The binder covers a patch built from helices and the loops between them, well past the cysteine-rich RING stretch near the start of the target chain. The target is a RING-type domain-containing protein from Brassiceae. The patch is rich in lysine and arginine, but it also offers greasy and aromatic side chains, a few very small residues, and some exposed backbone in the loops. The binder is a nanobody, a single antibody domain that makes most of its contacts through three loops, CDR1 to CDR3.

Nobody has measured any of this: the structures and the binding outcomes below are all inferred by computation.

Target sequence: MAAKEIDVGSSSFSGGDPCPICLGPILQESYLDTCFHKFCFGCIKQWIKVVSSKVSKPLSSVKCPLCKTDNISIIYNFDGHSFDRHYVDPNVTNGFVLTKEQRYRLQCYYTESGLLADVFDVPRFWKLKKFLQPNRWLESWLRRELQALMQEEDVDIILHHLVGVMDSFCKRTEQRRKQETRSGEVFQEQFKSVVAEAARPFLMARTDRFVDELELFLASGLNMEAYDAVYKKRLDKNNSRENGVANEAREGEESTRTRATPNLFLFEEDSD

Starting nanobody sequence: EVQLVESGGGLVQAGGSLRLSCVASGIIIDEILMAWYRQPPGNERDWVATILDDETVYADSVKGRFTVSRDNAKNTLYLQMNSLEPEDTATYYCWDNNEQIWGQGTLVTVSS

Modelled complex:
């Protein structure tokens, strides 16, 4: 952490207090969740291990080395807007055990966005104002995605906030129906902007990608099982094409059916 | 204006086959992502199959037994259902991504 801005010249903040455990500079700044005392992440984790090794049963909490307040988790990776959480109880892994589907979705947030926009005809979704139609699977989808991104079981606050923001946008748009002159692209920008503003305090750097994924789900009109199946199939096809192109080594040959919107020509057999 | 009308449902014994049809009017389906869903009695709608581009995708419960296809000349989507099981009993719905509308459904009953 050589580029860390720890010596700003302020006497109140002369690079921060040393870690109470190792007495050195705090590395990967961490807080206990109740008393908010600071430690190196590695140091407080080791402290918990040492305390845990003195008893034969799992601990659900640990007393702060400084103030003896009981704490149930370590807060770390705080960047001003979001944080990660590590629980003292070893049966609580990062507060929530992700399902296989949630782990897969979390991995998807690290792939290139936009690869699937052609599949679900995103521009048509906005042009036809389909965002005004209720989506009965939206809350279930949001819960899964937010749980995966935040790695927490209870996401009700952000979930209901986002639903409320989207609902309010749609209702305001409906009320302006007679005077409506905006294009699909303007609806897209404004809708995504209000959702991003609402989500940013919780999702931080992942916010814009989350909004892109939300757009894909809404444009699909599919339930979650169908959406995931289409999503997975398309990613596998793209990976196969990239490997095949690399193996063939020649650039300049055109594939007419890869990722073009609206390239949804159905493959059919002549049965008639 | 845009309509999807399913047909071909009925009563069939386990192990039997049925072919469902979904006739579209008001839209041309040859460029549209389309799907089949089903709603078992007293349950929510479950996804069955989707057609997109030159590919089809199936729910695990029907893979290998059901085949989705379409005939652009007849503007019709098909679901061929083979090796039917009592668990396949449901109202089957056609759905289209372009208008995001449903058909009225066709009932399939599989007796044991």
């Amino acid at each position: 952490m050589a580029a860390k801005e720890i010596d700003v010249g302020s006497s109140s903040f002369s690079g921060g207090d040393p870690c109470p455990i190792c007495l050195g500079p705090i590395l990967q700044e961490s807080y206990l969740d109740t008393c908010f005392h600071k430690f190196c992440f590695g140091c407080i984790k080791q402290w918990i291990k040492v305390v845990s090794s003195k008893v034969s049963k799992p601990l659900s909490s640990v007393k702060c080395p400084l103030c003896k307040t009981d704490n149930i988790s370590i807060i770390y990776n705080f960047d001003g807007h979001s944080f990660d959480r590590h629980y003292v109880d070893p049966n609580v892994t990062n507060g929530f055990v992700l399902t296989k589907e949630q782990r897969y979705r979390l991995q998807c947030y690290y792939t290139e966005s936009g690869l699937l926009a052609d599949v679900f005809d995103v521009p048509r979704f906005w042009k036809l104002k389909k965002f005004l139609q209720p989506n009965r699977w939206l809350e279930s989808w949001l819960r899964r995605e937010l749980q995966a991104l935040m790695q927490e079981e209870d996401v009700d606050i952000i979930l209901h906030h986002l639903v409320g923001v989207m609902d309010s946008f749609c209702k305001r748009t409906e009320q302006r129906r007679k005077q409506e002159t905006r294009s699909g692209e303007v609806f897209q920008e404004q809708f995504k902007s209000v959702v991003a503003e609402a989500a940013r305090p919780f999702l931080m750097a992942r916010t814009d990608r989350f909004v892109d994924e939300l757009e894909l789900f809404l444009a699909s009109g599919l339930n979650m099982e169908a959406y995931d199946a289409v999503y997975k199939k398309r990613l596998d096809k793209n990976n196969s094409r990239e490997n095949g192109v690399a193996n063939e080594a020649r650039e300049g040959e055109e594939s007419t059916r890869t990722r073009a919107t609206p390239n949804l020509f159905l493959f059919e057999e002549d049965s008639d | 204006e845009v309509q999807l009308v399913e047909s071909g449902g009925g009563l069939v014994q386990a192990g039997g086959s049925l072919r469902l049809s979904c006739v579209a009017s008001g839209i041309i389906i040859d460029e549209i992502l389309m799907a089949w869903y089903r709603q078992p009695p007293g349950n929510e709608r479950d996804w069955v199959a989707t057609i997109l581009d030159d590919e089809t995708v199936y729910a695990d419960s029907v893979k290998g037994r059901f085949t989705v296809s379409r005939d652009n000349a007849k503007n019709t989507l098909y679901l061929q259902m083979n090796s039917l099981e009592p668990e396949d009993t449901a109202t089957y719905y056609c759905w289209d991504n372009n208008e995001q509308i449903w058909g009225q459904g066709t009932l399939v009953t599989v007796s044991s």

Residues are numbered sequentially along each chain, so the nanobody numbers don't follow an antibody scheme.

At the start, binder W95 in CDR3 rests on target S220, G221 and L222, while binder L33 in CDR1 sits against target F120. Binder V57 in CDR2 covers target A229 and K233, and framework W47 leans on target E225, A226 and A229. Each round below tries a substitution on the current lead, meaning the best design so far.

### Round 1: N98A

The binder is changed by N98A, and what follows for predicted binding is a plain enhancement. A98 is carried forward.

Position 98 is in CDR3, facing target R124. The asparagine side chain hydrogen-bonds to R124 and packs against it. Alanine can't make that side-chain bond, but the binder's own backbone at 98 now bonds to R124 instead. Nearby, binder L52 picks up target V119, and binder N97 reaches target F120. A likely reason is that the smaller side chain lets the loop sit closer.

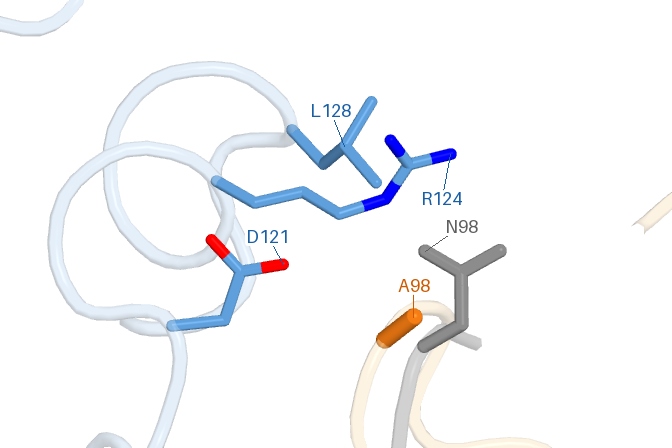
N98A in close-up, with the old side chain in gray, the new one in orange, and target residues D121, R124 and L128 in blue. The close-ups each come from a single predicted structure, whose polar contacts are dashed; the discussion ignores those that don't recur across predictions.

### Round 2: T56G

What T56G does to predicted binding is strengthen it, again plainly. G56 joins the current lead.

Position 56 is in CDR2, near target K233. The threonine's backbone hydrogen-bonds to K233; with glycine, only a marginal contact with that lysine is left. The gains are elsewhere. Binder D53 adds a salt bridge with target K237, binder E55 trades its salt bridge with K237 for one with K233, and the N97 side chain bonds to the backbone of target D121. Glycine is small and flexible, so it may simply give CDR2 room to rearrange.

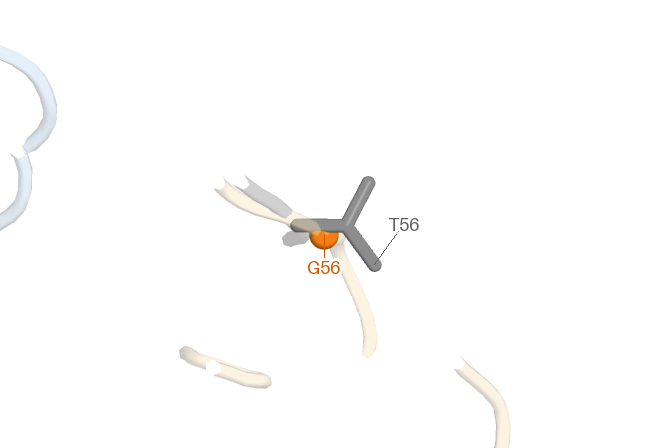
T56G in close-up, with no target residue close enough to be drawn.

### Round 3: I28L

If you make I28L in this binder, predicted binding stays put. The current lead keeps I28.

This residue is in CDR1, and neither the isoleucine nor the leucine has a steady contact with the target. The two side chains are also about the same size and equally greasy, so a flat result is what you'd expect.

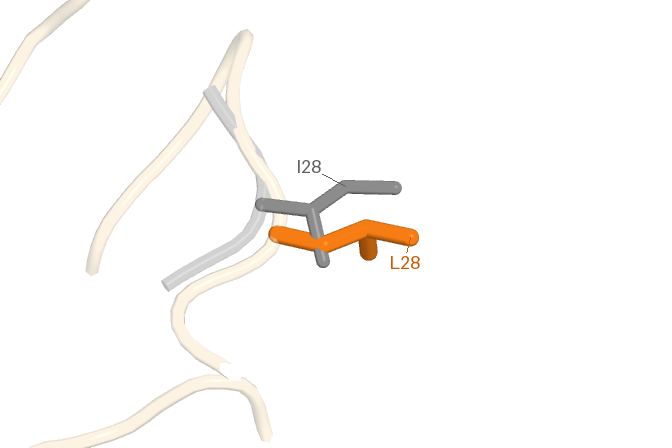
I28L in close-up, with no target residue close enough to be drawn.

### Round 4: Q100K

The binder is changed by Q100K, and what follows for predicted binding is severe impairment. The substitution is dropped, and Q100 stays.

Position 100 is in CDR3. The glutamine packs against target K130, and its side chain hydrogen-bonds to the backbone of target A219. With lysine, the prediction no longer settles on a trustworthy arrangement of the two proteins, so there are no new contacts to read. The probable problem is charge: this puts a positive side chain beside a target lysine.

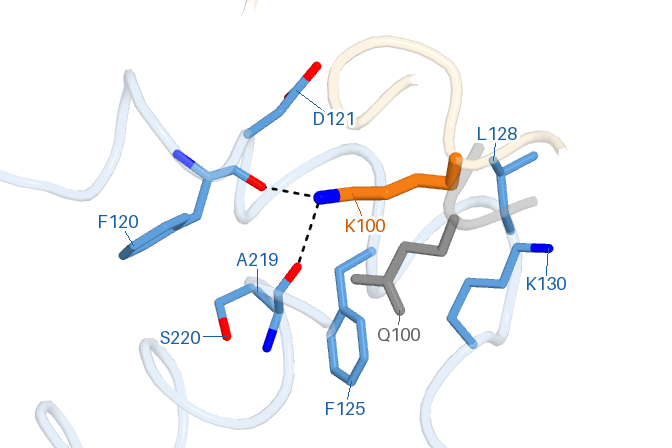
Q100K in close-up, with target residues F120, D121, F125, L128, K130, A219 and S220.

### Round 5: Q100L

What Q100L does to predicted binding is weaken it, though less drastically than lysine did. Q100 stays in the current lead.

Leucine keeps the packing on target K130 and adds target F125. Binder A98 also regains a backbone hydrogen bond to target R124. What goes missing is the side-chain bond to the backbone of A219, which a purely greasy side chain can't make. That lost polar contact probably outweighs the extra packing.

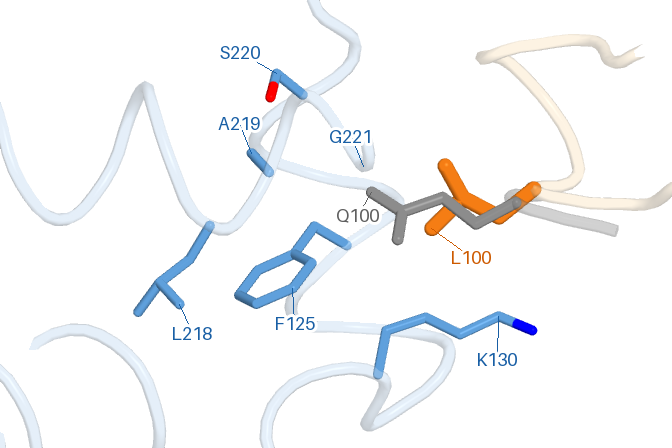
Q100L in close-up, with target residues F125, K130, L218, A219, S220 and G221.

### Round 6: L52W

If you make L52W in this binder, predicted binding goes up, and by a plain margin. W52 is carried forward.

Position 52 is in CDR2. The leucine packs on target V119 and K233; the tryptophan holds both and adds target V230. There is a price, since binder D53 loses its salt bridges with target R234 and K237, though binder E55 gains one with K237. The likely benefit is the larger aromatic surface, which covers more of the target.

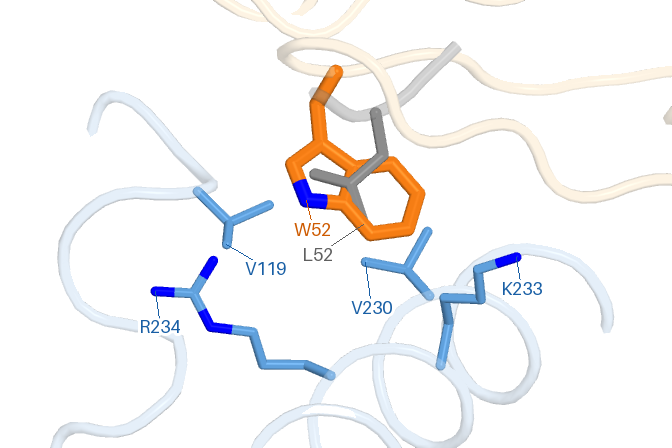
L52W in close-up, with target residues V119, V230, K233 and R234.

### Round 7: V57L

The binder is changed by V57L, and what follows for predicted binding is impairment, plain but not extreme. V57 stays.

Position 57 is in CDR2, where valine packs on target A229 and K233. Leucine keeps both and also reaches V230, while binder T50 loses its own contact with V230. Binder D53 even recovers a salt bridge with K237. So a longer contact list comes with a worse prediction, perhaps because the bulkier side chain crowds its surroundings.

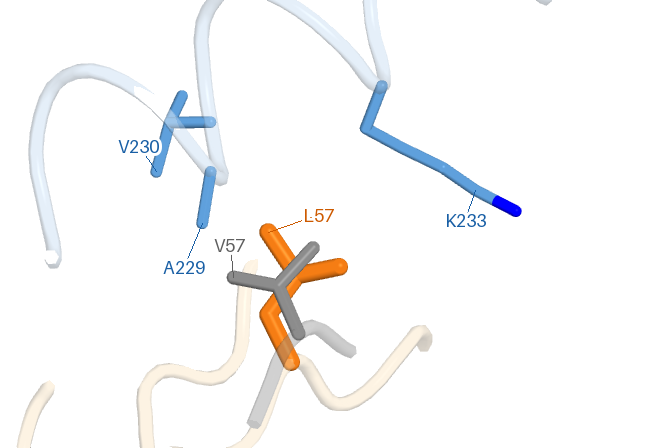
V57L in close-up, with target residues A229, V230 and K233.

### Round 8: W95L

What W95L does to predicted binding is weaken it badly. The current lead keeps W95.

This CDR3 tryptophan lies across target S220, G221 and L222, and the leucine that replaces it has no steady contact with the target at all. The damage spreads: binder L33 loses L222 and V230, and binder Y37 loses its side-chain hydrogen bond to the backbone of target N223. New contacts from binder V57, N97 and E99 don't make up for it. Leucine is probably too small to cover what the broad aromatic ring covers.

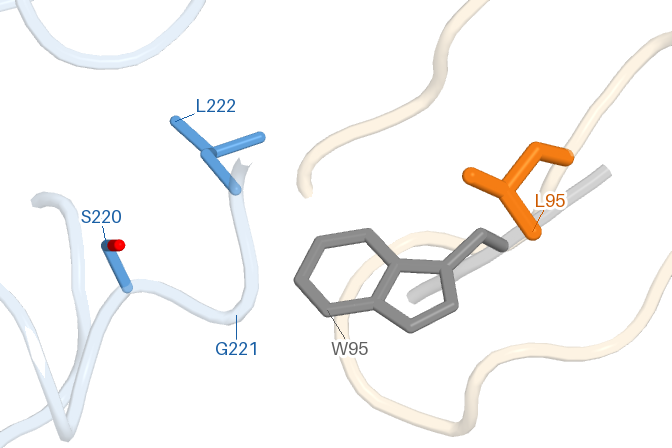
W95L in close-up, with target residues S220, G221 and L222.

### Round 9: G56T/E99Y

If you make G56T/E99Y in this binder, predicted binding goes up, plainly. Both substitutions enter the current lead, which puts the original threonine back at 56.

In CDR2, T56 touches target K233 only marginally, just as G56 did. In CDR3, E99 forms a salt bridge with target R124; Y99 gives that up and packs on R124 and L128 instead. The binder's backbone at 99 bonds to target K130 either way. Binder L33 loses L222 and V230. The visible change favors the tyrosine, whose aromatic ring can cover both arginine and leucine, but the two substitutions arrive together, so neither can claim the gain.

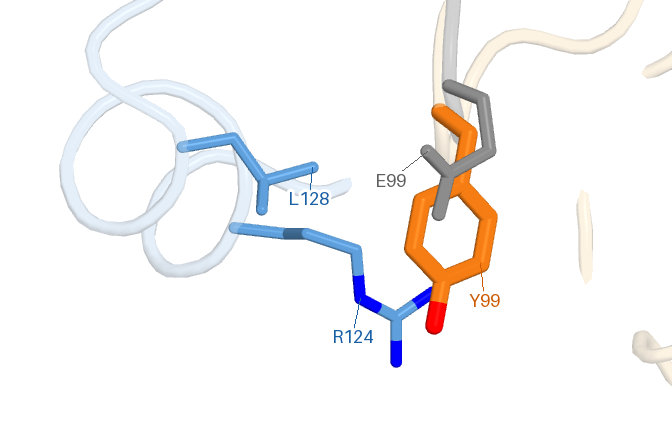
E99Y in close-up, with target residues R124 and L128.

### Round 10: Y99R

The binder is changed by Y99R, and what follows for predicted binding is severe impairment. Y99 stays.

Arginine keeps the backbone hydrogen bond to target K130 but loses the packing on R124 and L128. It also sets one positive charge near another, at R124, and binder W95 loses its contact with L222. Repulsion between the two arginines is the likely culprit.

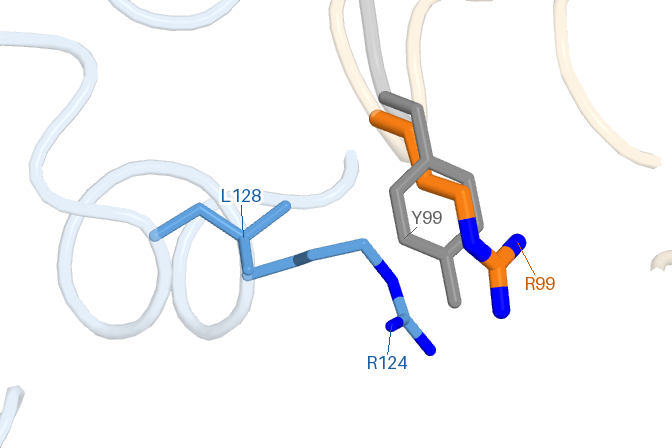
Y99R in close-up, with target residues R124 and L128.

### Round 11: D53S

What D53S does to predicted binding is leave it about as it is. D53 stays in the current lead.

This CDR2 aspartate now sits near target D118, negative beside negative. Serine removes the clash of charges but makes no steady contact of its own. The repulsion was presumably mild to begin with.

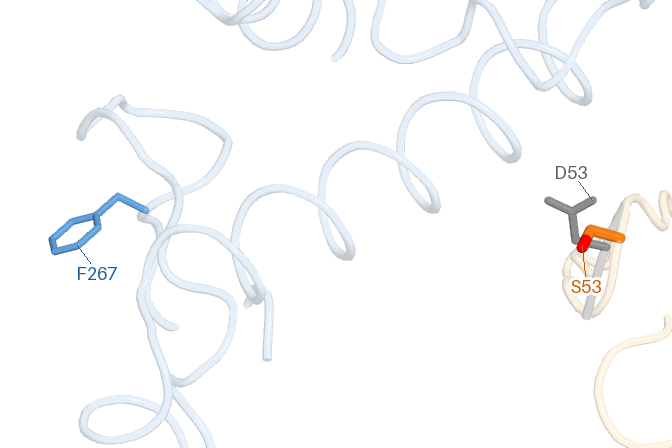
D53S in close-up, with target residue F267.

### Round 12: V57F

If you make V57F in this binder, predicted binding goes down, to a plain degree. V57 stays.

Phenylalanine, like leucine before it, keeps target A229 and K233 and adds V230. This time binder W52 shifts, losing V230 and K233 and touching D118 and R234 instead. Size again looks like the trouble, with the larger side chain taking space its neighbor was using.

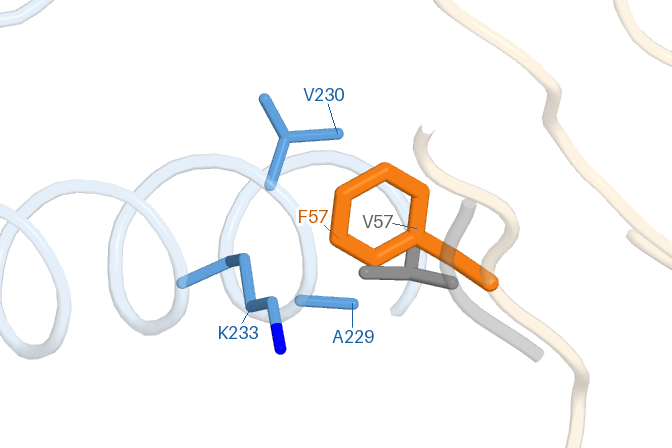
V57F in close-up, with target residues A229, V230 and K233.

### Round 13: E55Q

The binder is changed by E55Q, and what follows for predicted binding is no clear net effect. E55 stays.

In CDR2, the glutamate forms salt bridges with target K233 and K237. Glutamine has no charge and makes only slight contact with either lysine. You'd expect a loss from that, and the contacts don't explain why none shows up.

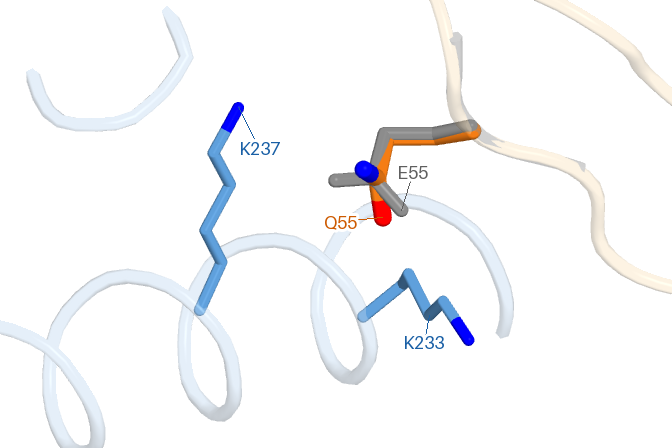
E55Q in close-up, with target residues K233 and K237.

### Round 14: D53G

What D53G does to predicted binding is leave it much as it was. D53 stays.

Glycine removes the side chain entirely, along with the negative charge near target D118, and has no steady contact itself. As with serine, little seems to hang on this side chain.

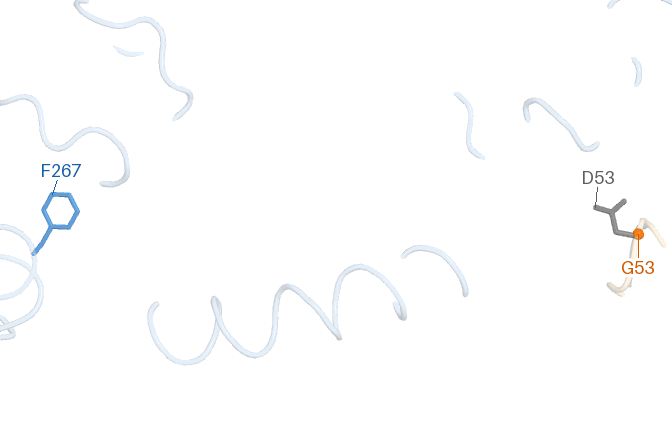
D53G in close-up, with target residue F267.

### Where the design ends up

The overall best is the lead from round 9. It differs from the start by N98A/L52W/E99Y, with T56 back to its original identity, and it is predicted to bind far better than the starting nanobody.

Final nanobody sequence: EVQLVESGGGLVQAGGSLRLSCVASGIIIDEILMAWYRQPPGNERDWVATIWDDETVYADSVKGRFTVSRDNAKNTLYLQMNSLEPEDTATYYCWDNAYQIWGQGTLVTVSS

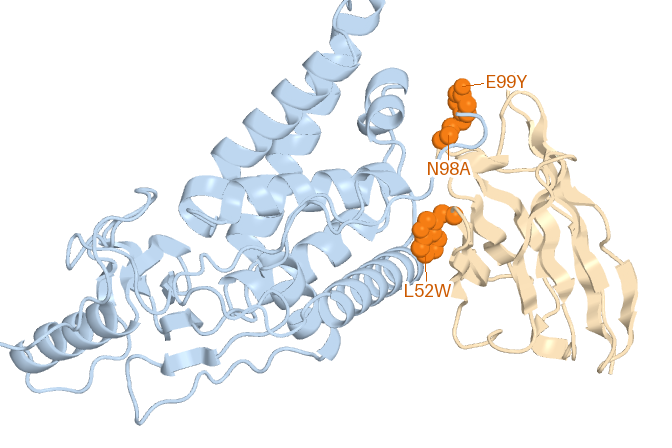
The whole final complex, with the target in pale blue, the binder in pale orange, and the side chains that differ from the start as orange spheres.

### What this target wants from a binder

The predictions favor broad aromatic side chains at the main packing points. Binder position 95 wants tryptophan over target G221 and L222, and 52 does better with tryptophan than leucine against V119, V230 and K233. At 99, tyrosine is far better than arginine; its advantage over glutamate is less certain, because it came in alongside G56T.

Position 57 wants to stay a compact valine, since both larger side chains tried there do worse. Position 100 wants glutamine, whose polar side chain can reach the backbone of A219. Position 98 favors small alanine over asparagine.

The clearest thing to avoid is positive charge from CDR3 near target R124 and K130: lysine at 100 and arginine at 99 are both predicted to be very damaging. Negative charge isn't an automatic win on this basic surface, though, as E55 can lose its charge at no clear cost. Positions 28 and 53 tolerate the changes tried, and 56 remains unsettled. Binder L33, Y37, W47 and N97 also touch the target, but no round changes them, so their preferences are still open.